Nanobody substitutions against a BrnT family toxin

Target, a BrnT family toxin from Hyphomicrobiales: MKRGDIIFEWDEAKRERTRLDRGLDFADAPLFFDGRKIVVIPSPRDGEERWRTIAKIEGAYYALIWMWRGDVLRVISMRRAHAGEERAHRTIHGE

Starting nanobody (VHH), 112 residues: EVQLVESGGGLVQAGGSLRLSCVASGIDFDLFVFAWYRQPPGNERDWVATIDGDDTYYADSVKGRFTVSRDNAKNTLYLQMNSLEPEDTATYYCWDASRFIWGQGTLVTVSS

Backbone model:
């Protein structure tokens, strides 16, 4: 599904730390929503729903942690997928 | 194409109950994650409840009063709302998290 009108937001300091520590950039979050095969896992915290989206990007698996803030998609974290998350993606999509 | 259609909203007195339905068409219901969100008048959309298989999760404000469930044979998601309060007044939306699809919403008004 393509959502060219999705507005993304994030904590800029956390974006910079993620770039420095992991080589990943929150600005790449739209790749998780460009119509590629994904797995979505609920990840609720403290009475709020957070979402964990697993995607394969350029041969590797990544996880995006995000939530709705009104109509805005708030990026919370981005990392390489754990082995179980990678397995879930492969199992669901027959890889 | 895939559509989600909510129903069951209406006017109810505080302390009353309603059951909302969300009927999915054009999709296989049983492998996907669904949620209910609500938008009170003049406010932002807030999370209510999530269902993922047999796992259910609830916002603190609705725990013990609301129950989310599904019937895969009917491609229908339910939200049972008990002990309704005026603060529950909102347009309620079902959302297919896996396919990023919103329903059109159904209005619930809780009067004192």
């Amino acid at each position: 599904m393509k959502r060219g009108d999705i507005i993304f937001e994030w904590d800029e300091a956390k974006r910079e730390r993620t770039r420095l520590d992991r080589g990943l950039d929150f600005a790449d979050a739209p790749l998780f929503f460009d119509g590629r095969k994904i797995v979505v896992i609920p990840s609720p915290r403290d009475g709020e729903e957070r979402w964990r989206t697993i995607a394969k990007i350029e041969g590797a698996y990544y996880a995006l942690i995000w939530m709705w803030r009104g109509d805005v998609l708030r990026v919370i974290s981005m990392r390489r997928a754990h082995a179980g998350e990678e397995r879930a993606h492969r199992t669901i999509h027959g890889e | 194409e895939v559509q989600l259609v909510e129903s069951g909203g209406g006017l109810v007195q505080a302390g009353g109950s309603l059951r909302l339905s969300c009927v999915a068409s054009g999709i296989d219901f049983d492998l996907f994650v669904f949620a209910w969100y609500r938008q009170p008048p003049g406010n932002e959309r807030d999370w209510v409840a999530t269902i993922d298989g047999d796992d259910t999760y609830y916002a603190d404000s609705v725990k013990g009063r609301f129950t989310v469930s599904r019937d895969n044979a009917k491609n229908t998601l339910y939200l049972q709302m008990n002990s309704l309060e005026p603060e529950d007044t909102a347009t309620y939306y079902c959302w297919d998290a896996s396919r990023f699809i919103w329903g059109q919403g159904t209005l619930v008004t809780v009067s004192s």

The site lay mainly on the target's strands, taking in W51, W66, W68 and the stretch from V40 to E49, with helix residue F33 nearby. The nanobody met it with all three CDRs and with framework residues such as Y37, which hydrogen-bonded to target W51. Numbering runs sequentially along each chain and follows no antibody scheme.

Nothing here was measured, and every statement about binding was inferred from predicted structures. Each mutant was made from the reference, meaning the best design up to that point, and compared with it. All substitutions were in the nanobody.

A59→I/S98→Y/F100→R gave a large predicted loss, and the mutant could not be placed reliably on the target. A59 in CDR2 and S98 in CDR3 had only grazed the surface, whereas F100 in CDR3 had packed against target R3, I6, F33, W66, W68 and L73. A positive charge in that mostly hydrophobic patch, beside an arginine, was a plausible cause, though the other substitutions may have contributed.

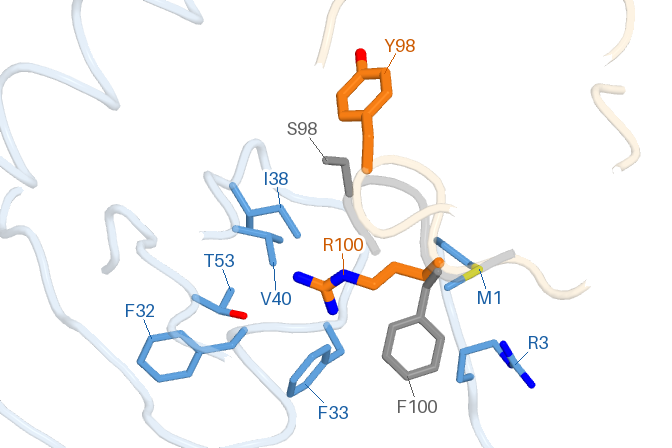
F100→R and S98→Y laid onto the reference pose near target R3, F33, I38 and V40, with old side chains gray, new ones orange and target residues blue. Here and below, any dashes link polar atoms that lie close in one sampled model; a bond that most other predictions lack is treated as absent in the text.

W95→F/F100→M, both in CDR3, came out far ahead in the prediction. F95 kept the tryptophan's contacts with target W51, W66 and W68. M100 held on to target F33, W66 and W68 but gave up R3, I6 and L73, and the nanobody's framework W47 picked up target P44. A smaller ring and a flexible hydrophobic chain may have settled more comfortably against the target's aromatics, although this pair alone could not show which mattered more. The mutant became the reference.

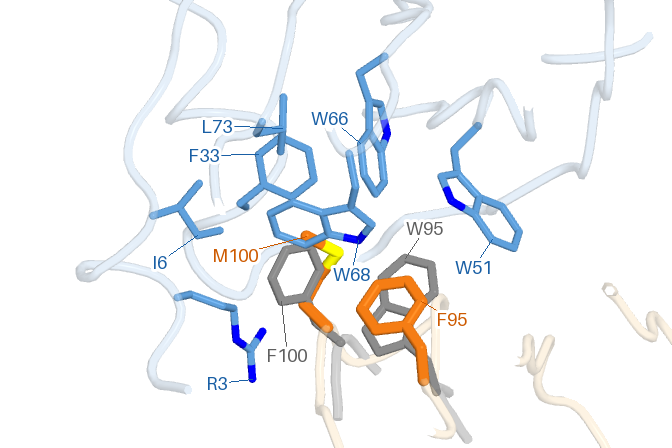
W95→F and F100→M with target F33, W51, W66 and W68.

A35→P/Y57→D was expected to reduce affinity sharply and yielded no dependable pose. A35 in CDR1 had rested on target W51, and Y57 in CDR2 had covered target P42 and P44. Proline might have disturbed the nanobody's strand by removing a backbone NH, while aspartate offered the target prolines a charge in place of a ring. Either could have been responsible.

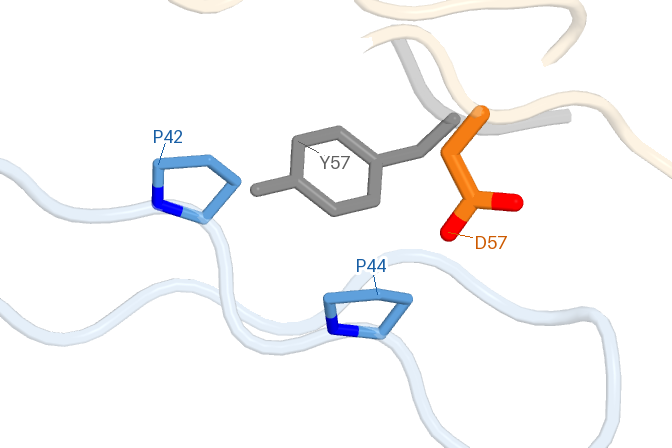
Y57→D with target P42 and P44.

With T50→A/F95→V/S98→V, the prediction fell far behind, again without a clear binding mode. T50 in CDR2 had packed on target P42 and W51 and hydrogen-bonded to E49, a bond that alanine's side chain cannot make. Valine at 95 also removed the ring facing the target's tryptophans. Both seemed likelier causes than the change at lightly engaged S98.

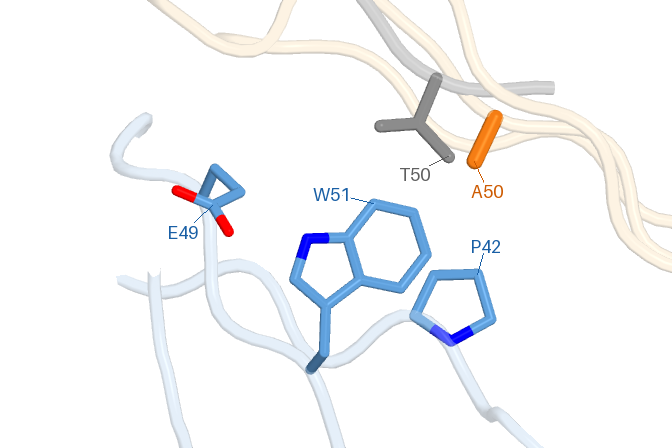
T50→A with target P42, E49 and W51.

Y57→T/A59→G left predicted binding about the same. T57 still touched target P44 but no longer P42, and G59 brushed target G47 as alanine had. In the nanobody framework, R45 gained target G70 and W47 lost target P44. This edge of the interface appeared to tolerate smaller residues, and the substitutions were not kept.

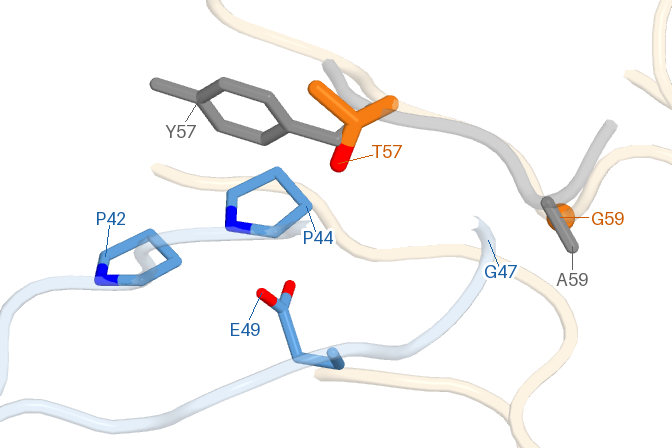
Y57→T and A59→G with target P42, P44 and G47.

T50→W was predicted to weaken binding greatly. The indole spread across target P42, S43, P44, E49, R50 and W51, but threonine's hydrogen bond to E49 was gone. Nanobody Y37 now bonded to E49, and W47 lost target P44. The wider contact did not compensate, which suggested that the position suited a small polar group better than a bulky ring.

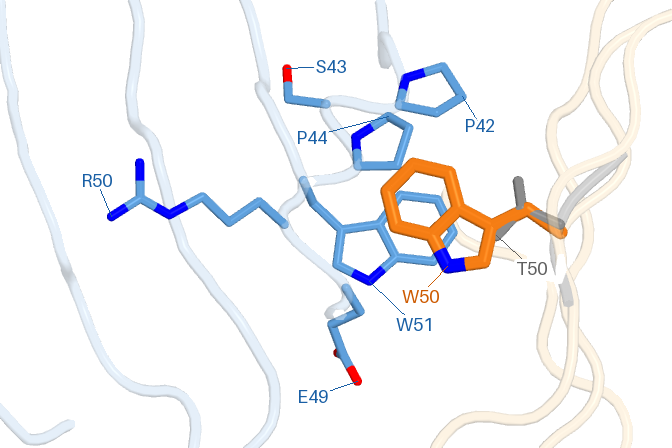
T50→W with target P42, S43, P44, E49, R50 and W51.

T50→E also brought a large predicted loss, this time with no credible placement of the nanobody. The substitution replaced a hydroxyl that had bonded to target E49 with a longer, negatively charged side chain. Repulsion between the carboxylates probably added to the cost of losing threonine's fit.

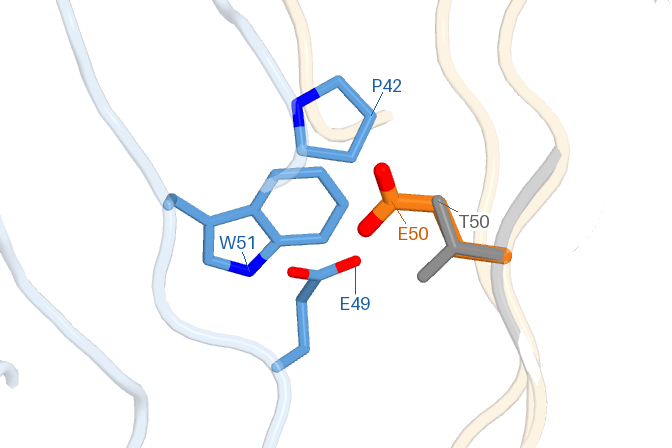
T50→E laid onto the reference pose beside target P42, E49 and W51.

F95→V/S98→Y came out far behind in the prediction, which did not settle on a pose. Valine was probably too short to replace F95 against target W51, W66 and W68. Tyrosine at the same time added considerable bulk where serine had just reached target I38 and V40, so the two effects could not be separated.

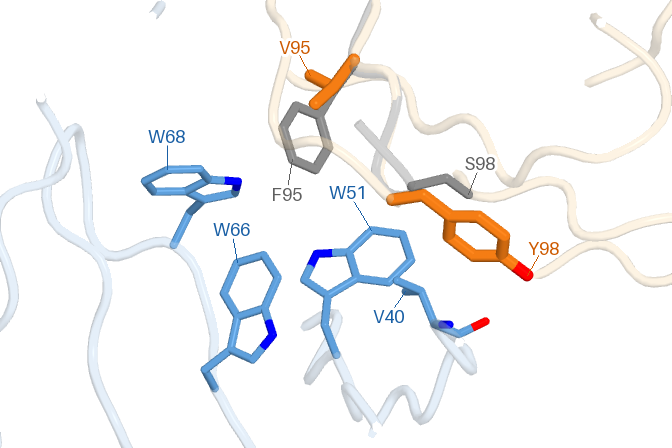
F95→V and S98→Y laid onto the reference pose near target V40, W51, W66 and W68.

For V33→A/F95→I/S98→R, the result was a steep predicted loss and an uncertain complex. Alanine shortened a CDR1 side chain that had packed on target P42 and W51, isoleucine removed the ring at 95, and arginine brought a charge toward hydrophobic target I38 and V40. Any of these could have loosened the interface.

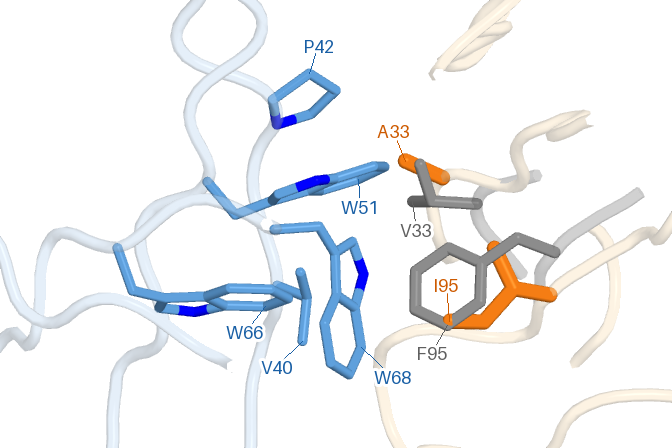
V33→A and F95→I with target P42, W51, W66 and W68.

A97→V in CDR3 was expected to reduce affinity, though more moderately. Alanine had packed on target W51, and valine reached V40 and W66 as well. However, nanobody F95 lost its contact with target W51, and W47 lost target P44. The branched side chain may have made room for itself at the expense of its neighbor's packing.

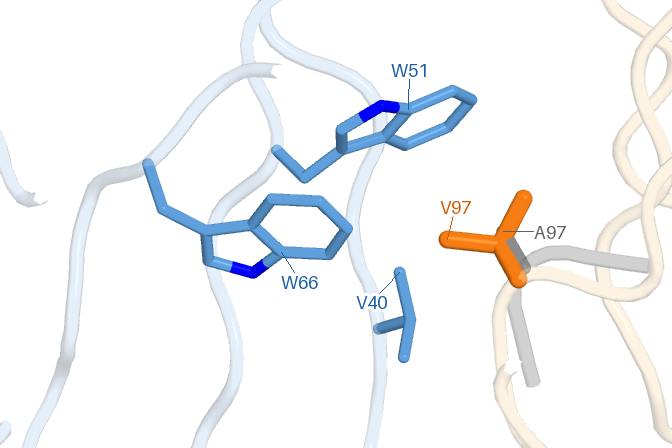
A97→V with target V40, W51 and W66.

S98→G made no appreciable difference to the prediction. Glycine skimmed target I38 and V40 just as serine had, so the hydroxyl seemed to contribute little. The reference kept S98.

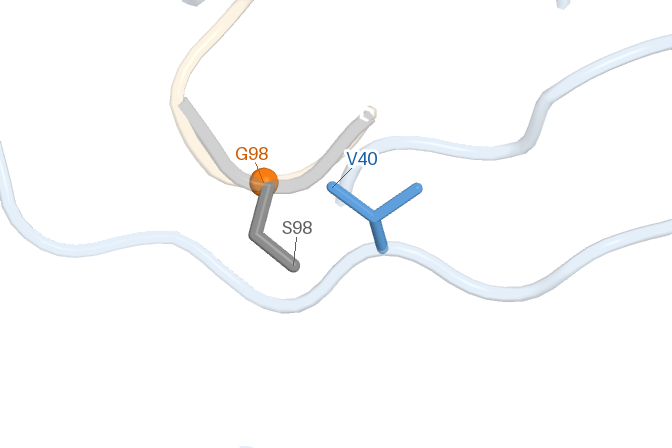
S98→G with target V40.

F95→I alone was predicted to weaken binding severely, leaving no trustworthy pose. Isoleucine is hydrophobic, but it branches close to the backbone and lacks the flat face that phenylalanine had presented to target W51, W66 and W68. Greasiness was evidently not enough here, and this substitution could by itself have accounted for the result of V33→A/F95→I/S98→R.

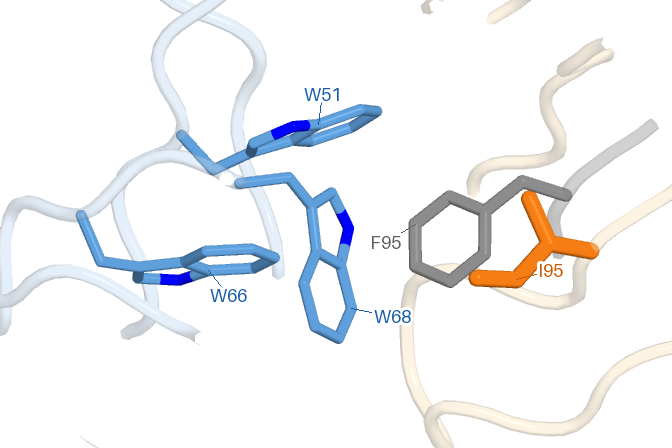
F95→I with target W51, W66 and W68.

T50→W/A59→Q produced a large predicted loss. W50 again lay across the target from P42 to P44 and from E49 to W51, without threonine's hydrogen bond. Q59 made no lasting contact where alanine had grazed target G47, the nanobody shifted on the surface, and its W47 lost target P44. Glutamine thus did not rescue a tryptophan that had already fared poorly alone.

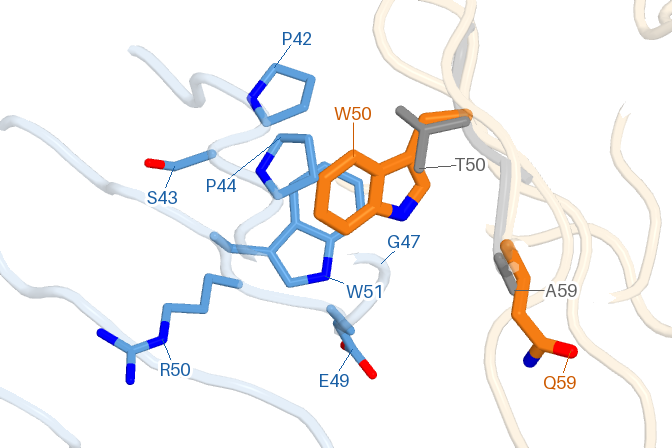
T50→W and A59→Q with target P42, P44, G47, E49 and W51.

V33→Y/D52→E ended up well behind the reference, a large loss in the prediction. Y33 retained valine's contacts with target P42 and W51, added V40 and I41, and hydrogen-bonded to the V40 backbone. E52 in CDR2 touched target P42 as aspartate had. Meanwhile nanobody T50 lost its bond to target E49, Y57 lost P42 and W47 lost P44. The larger side chains may have pushed CDR2 out of position, costing more than the new bond returned.

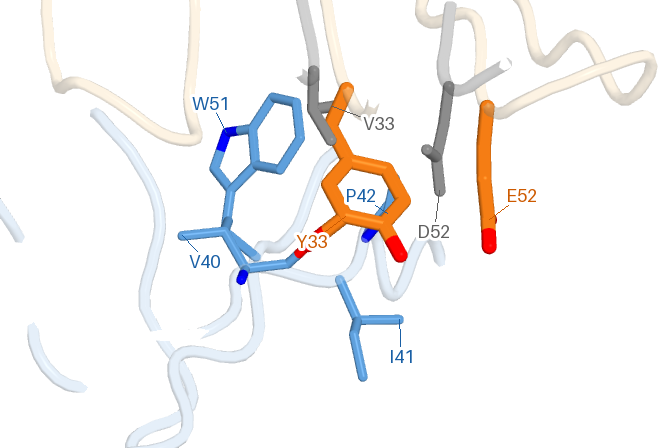
V33→Y and D52→E with target V40, I41, P42 and W51.

F34→M/D52→Y/S98→M was expected to enhance affinity. Y52 packed on target I41 as well as P42, and M98 turned serine's glancing contact into packing on target V40. Position 34 in CDR1 had no steady contact with the target before or after, and nanobody V33 lost target P42. Replacing small polar residues with larger, more hydrophobic ones plausibly suited this nonpolar stretch, but no substitution could be credited individually. All three were carried into the new reference.

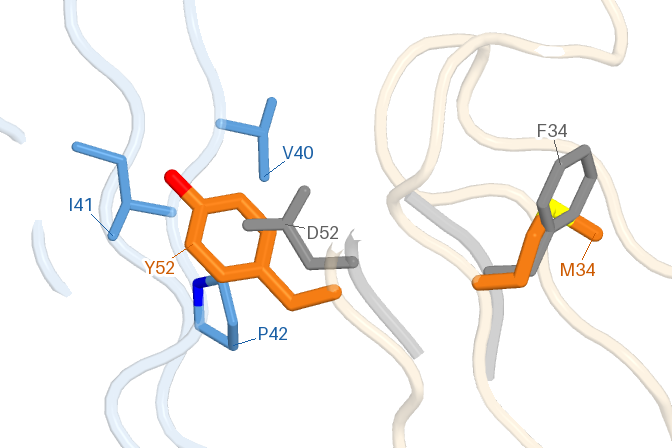
F34→M and D52→Y with target V40, I41 and P42.

T50→Q/F95→W was predicted to weaken binding substantially, another large loss. Q50 touched only target W51, giving up threonine's packing on P42 and its bond to E49, while W95 met the same tryptophans as F95. Nanobody Y37 gained a hydrogen bond to target E49, the Y58 backbone gained one to target D46, and W47 lost target P44. Glutamine, though polar, may have been too long to stand in for threonine, and the larger ring at 95 may have added to the cost.

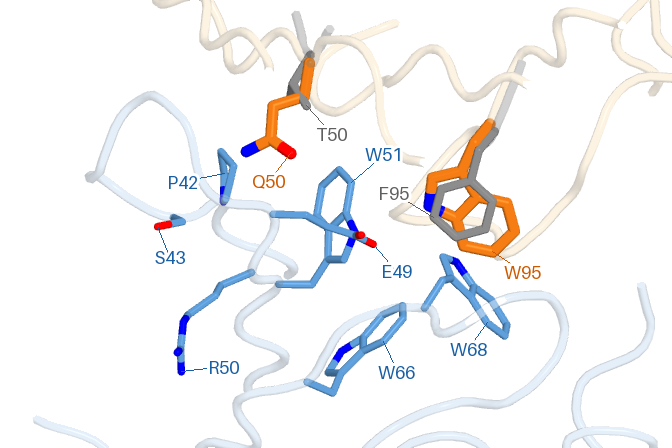
T50→Q and F95→W with target P42, E49, W51, W66 and W68.

A97→P gave a predicted gain. Proline kept alanine's contact with target W51 and added V40, with no contacts lost elsewhere. Valine had also reached V40, in an earlier reference, yet had fallen behind, so that contact was not a sufficient explanation. Proline's compact ring may have filled the space without displacing nanobody F95, and may also have stiffened CDR3. This mutant became the reference.

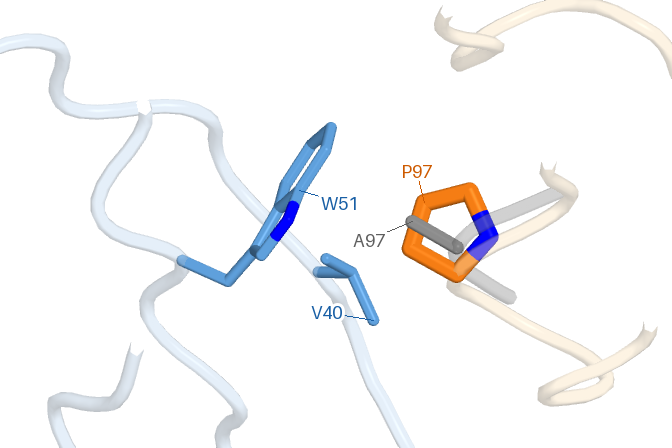
A97→P with target V40 and W51.

F95→W came out behind in the prediction. Tryptophan still packed on target W51 and W68 but missed W66, which phenylalanine had reached. Unlike isoleucine it preserved the pose, suggesting that an aromatic residue was needed and that the smaller ring fitted better. It also hinted that W95→F had contributed to the earlier gain with F100→M.

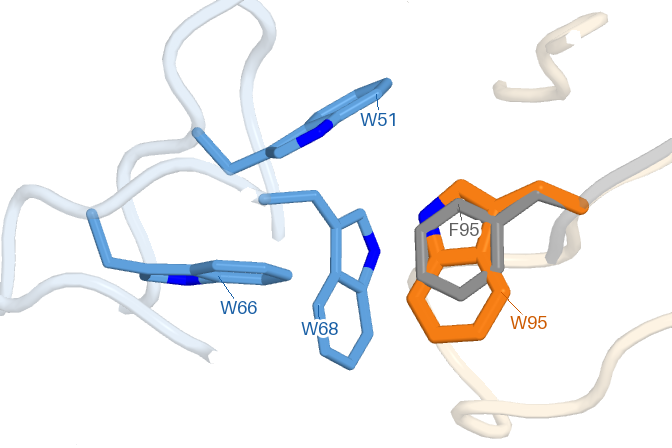
F95→W with target W51, W66 and W68.

T50→L/F95→I led to a large predicted loss and no well-defined complex. Leucine could not reproduce threonine's hydrogen bond to target E49, and isoleucine again took the ring away from target W51, W66 and W68. Since F95→I had been enough to lose the pose earlier, the mutant said little about leucine itself.

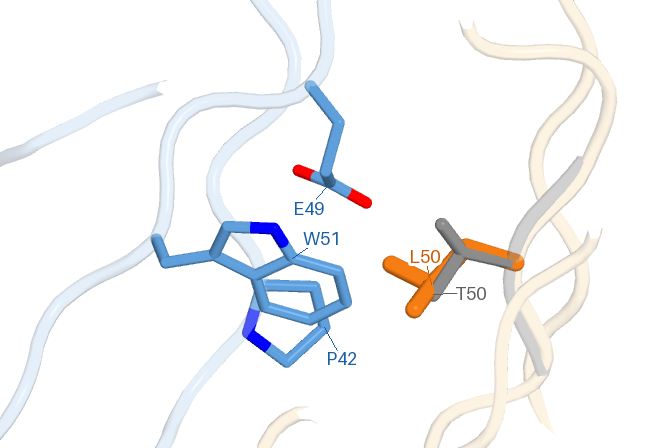
T50→L laid onto the reference pose beside target P42, E49 and W51.

The best design overall was the A97→P mutant, which differed from the start by F34→M/D52→Y/W95→F/A97→P/S98→M/F100→M. It came out far ahead of the starting nanobody in the prediction, with a confidently modelled interface.

Final nanobody: EVQLVESGGGLVQAGGSLRLSCVASGIDFDLFVMAWYRQPPGNERDWVATIYGDDTYYADSVKGRFTVSRDNAKNTLYLQMNSLEPEDTATYYCFDPMRMIWGQGTLVTVSS

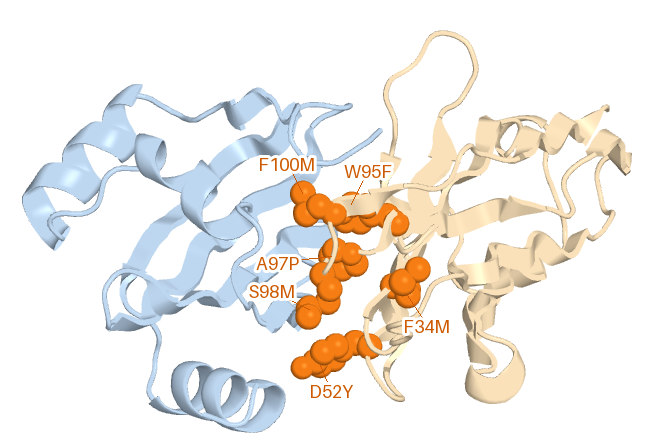
The whole final complex, with the target pale blue, the nanobody pale orange and the side chains that differ from the start shown as orange spheres.

Taken together, the predictions favored close, well-sized packing on the target's W51, W66 and W68. Nanobody position 95 needed an aromatic ring there, with phenylalanine preferred to tryptophan. Proline suited position 97 against target V40 and W51, and methionine at 100 served against target F33, W66 and W68. Position 50 did best as threonine, small enough to sit by target P42 and W51 while hydrogen-bonding to E49. Nanobody V33, A35, Y37, W47 and W102 supported this core and were never changed in a mutant that was kept. Along target I38 to P42, the predictions favored Y52 and M98, though only as a set with M34, while positions 57 and 59 tolerated smaller residues.

The predictions argued against branched aliphatic residues at 95, valine at 97, and bulky or acidic residues at 50. Arginine at 98 or 100, proline at 35, aspartate at 57 and tyrosine at 33 appeared only in combinations that fell behind, so the case against each was weaker. Extra contacts were not favored when they came at the cost of the bond from nanobody T50 to target E49 or the packing of nanobody F95 on the target's tryptophans.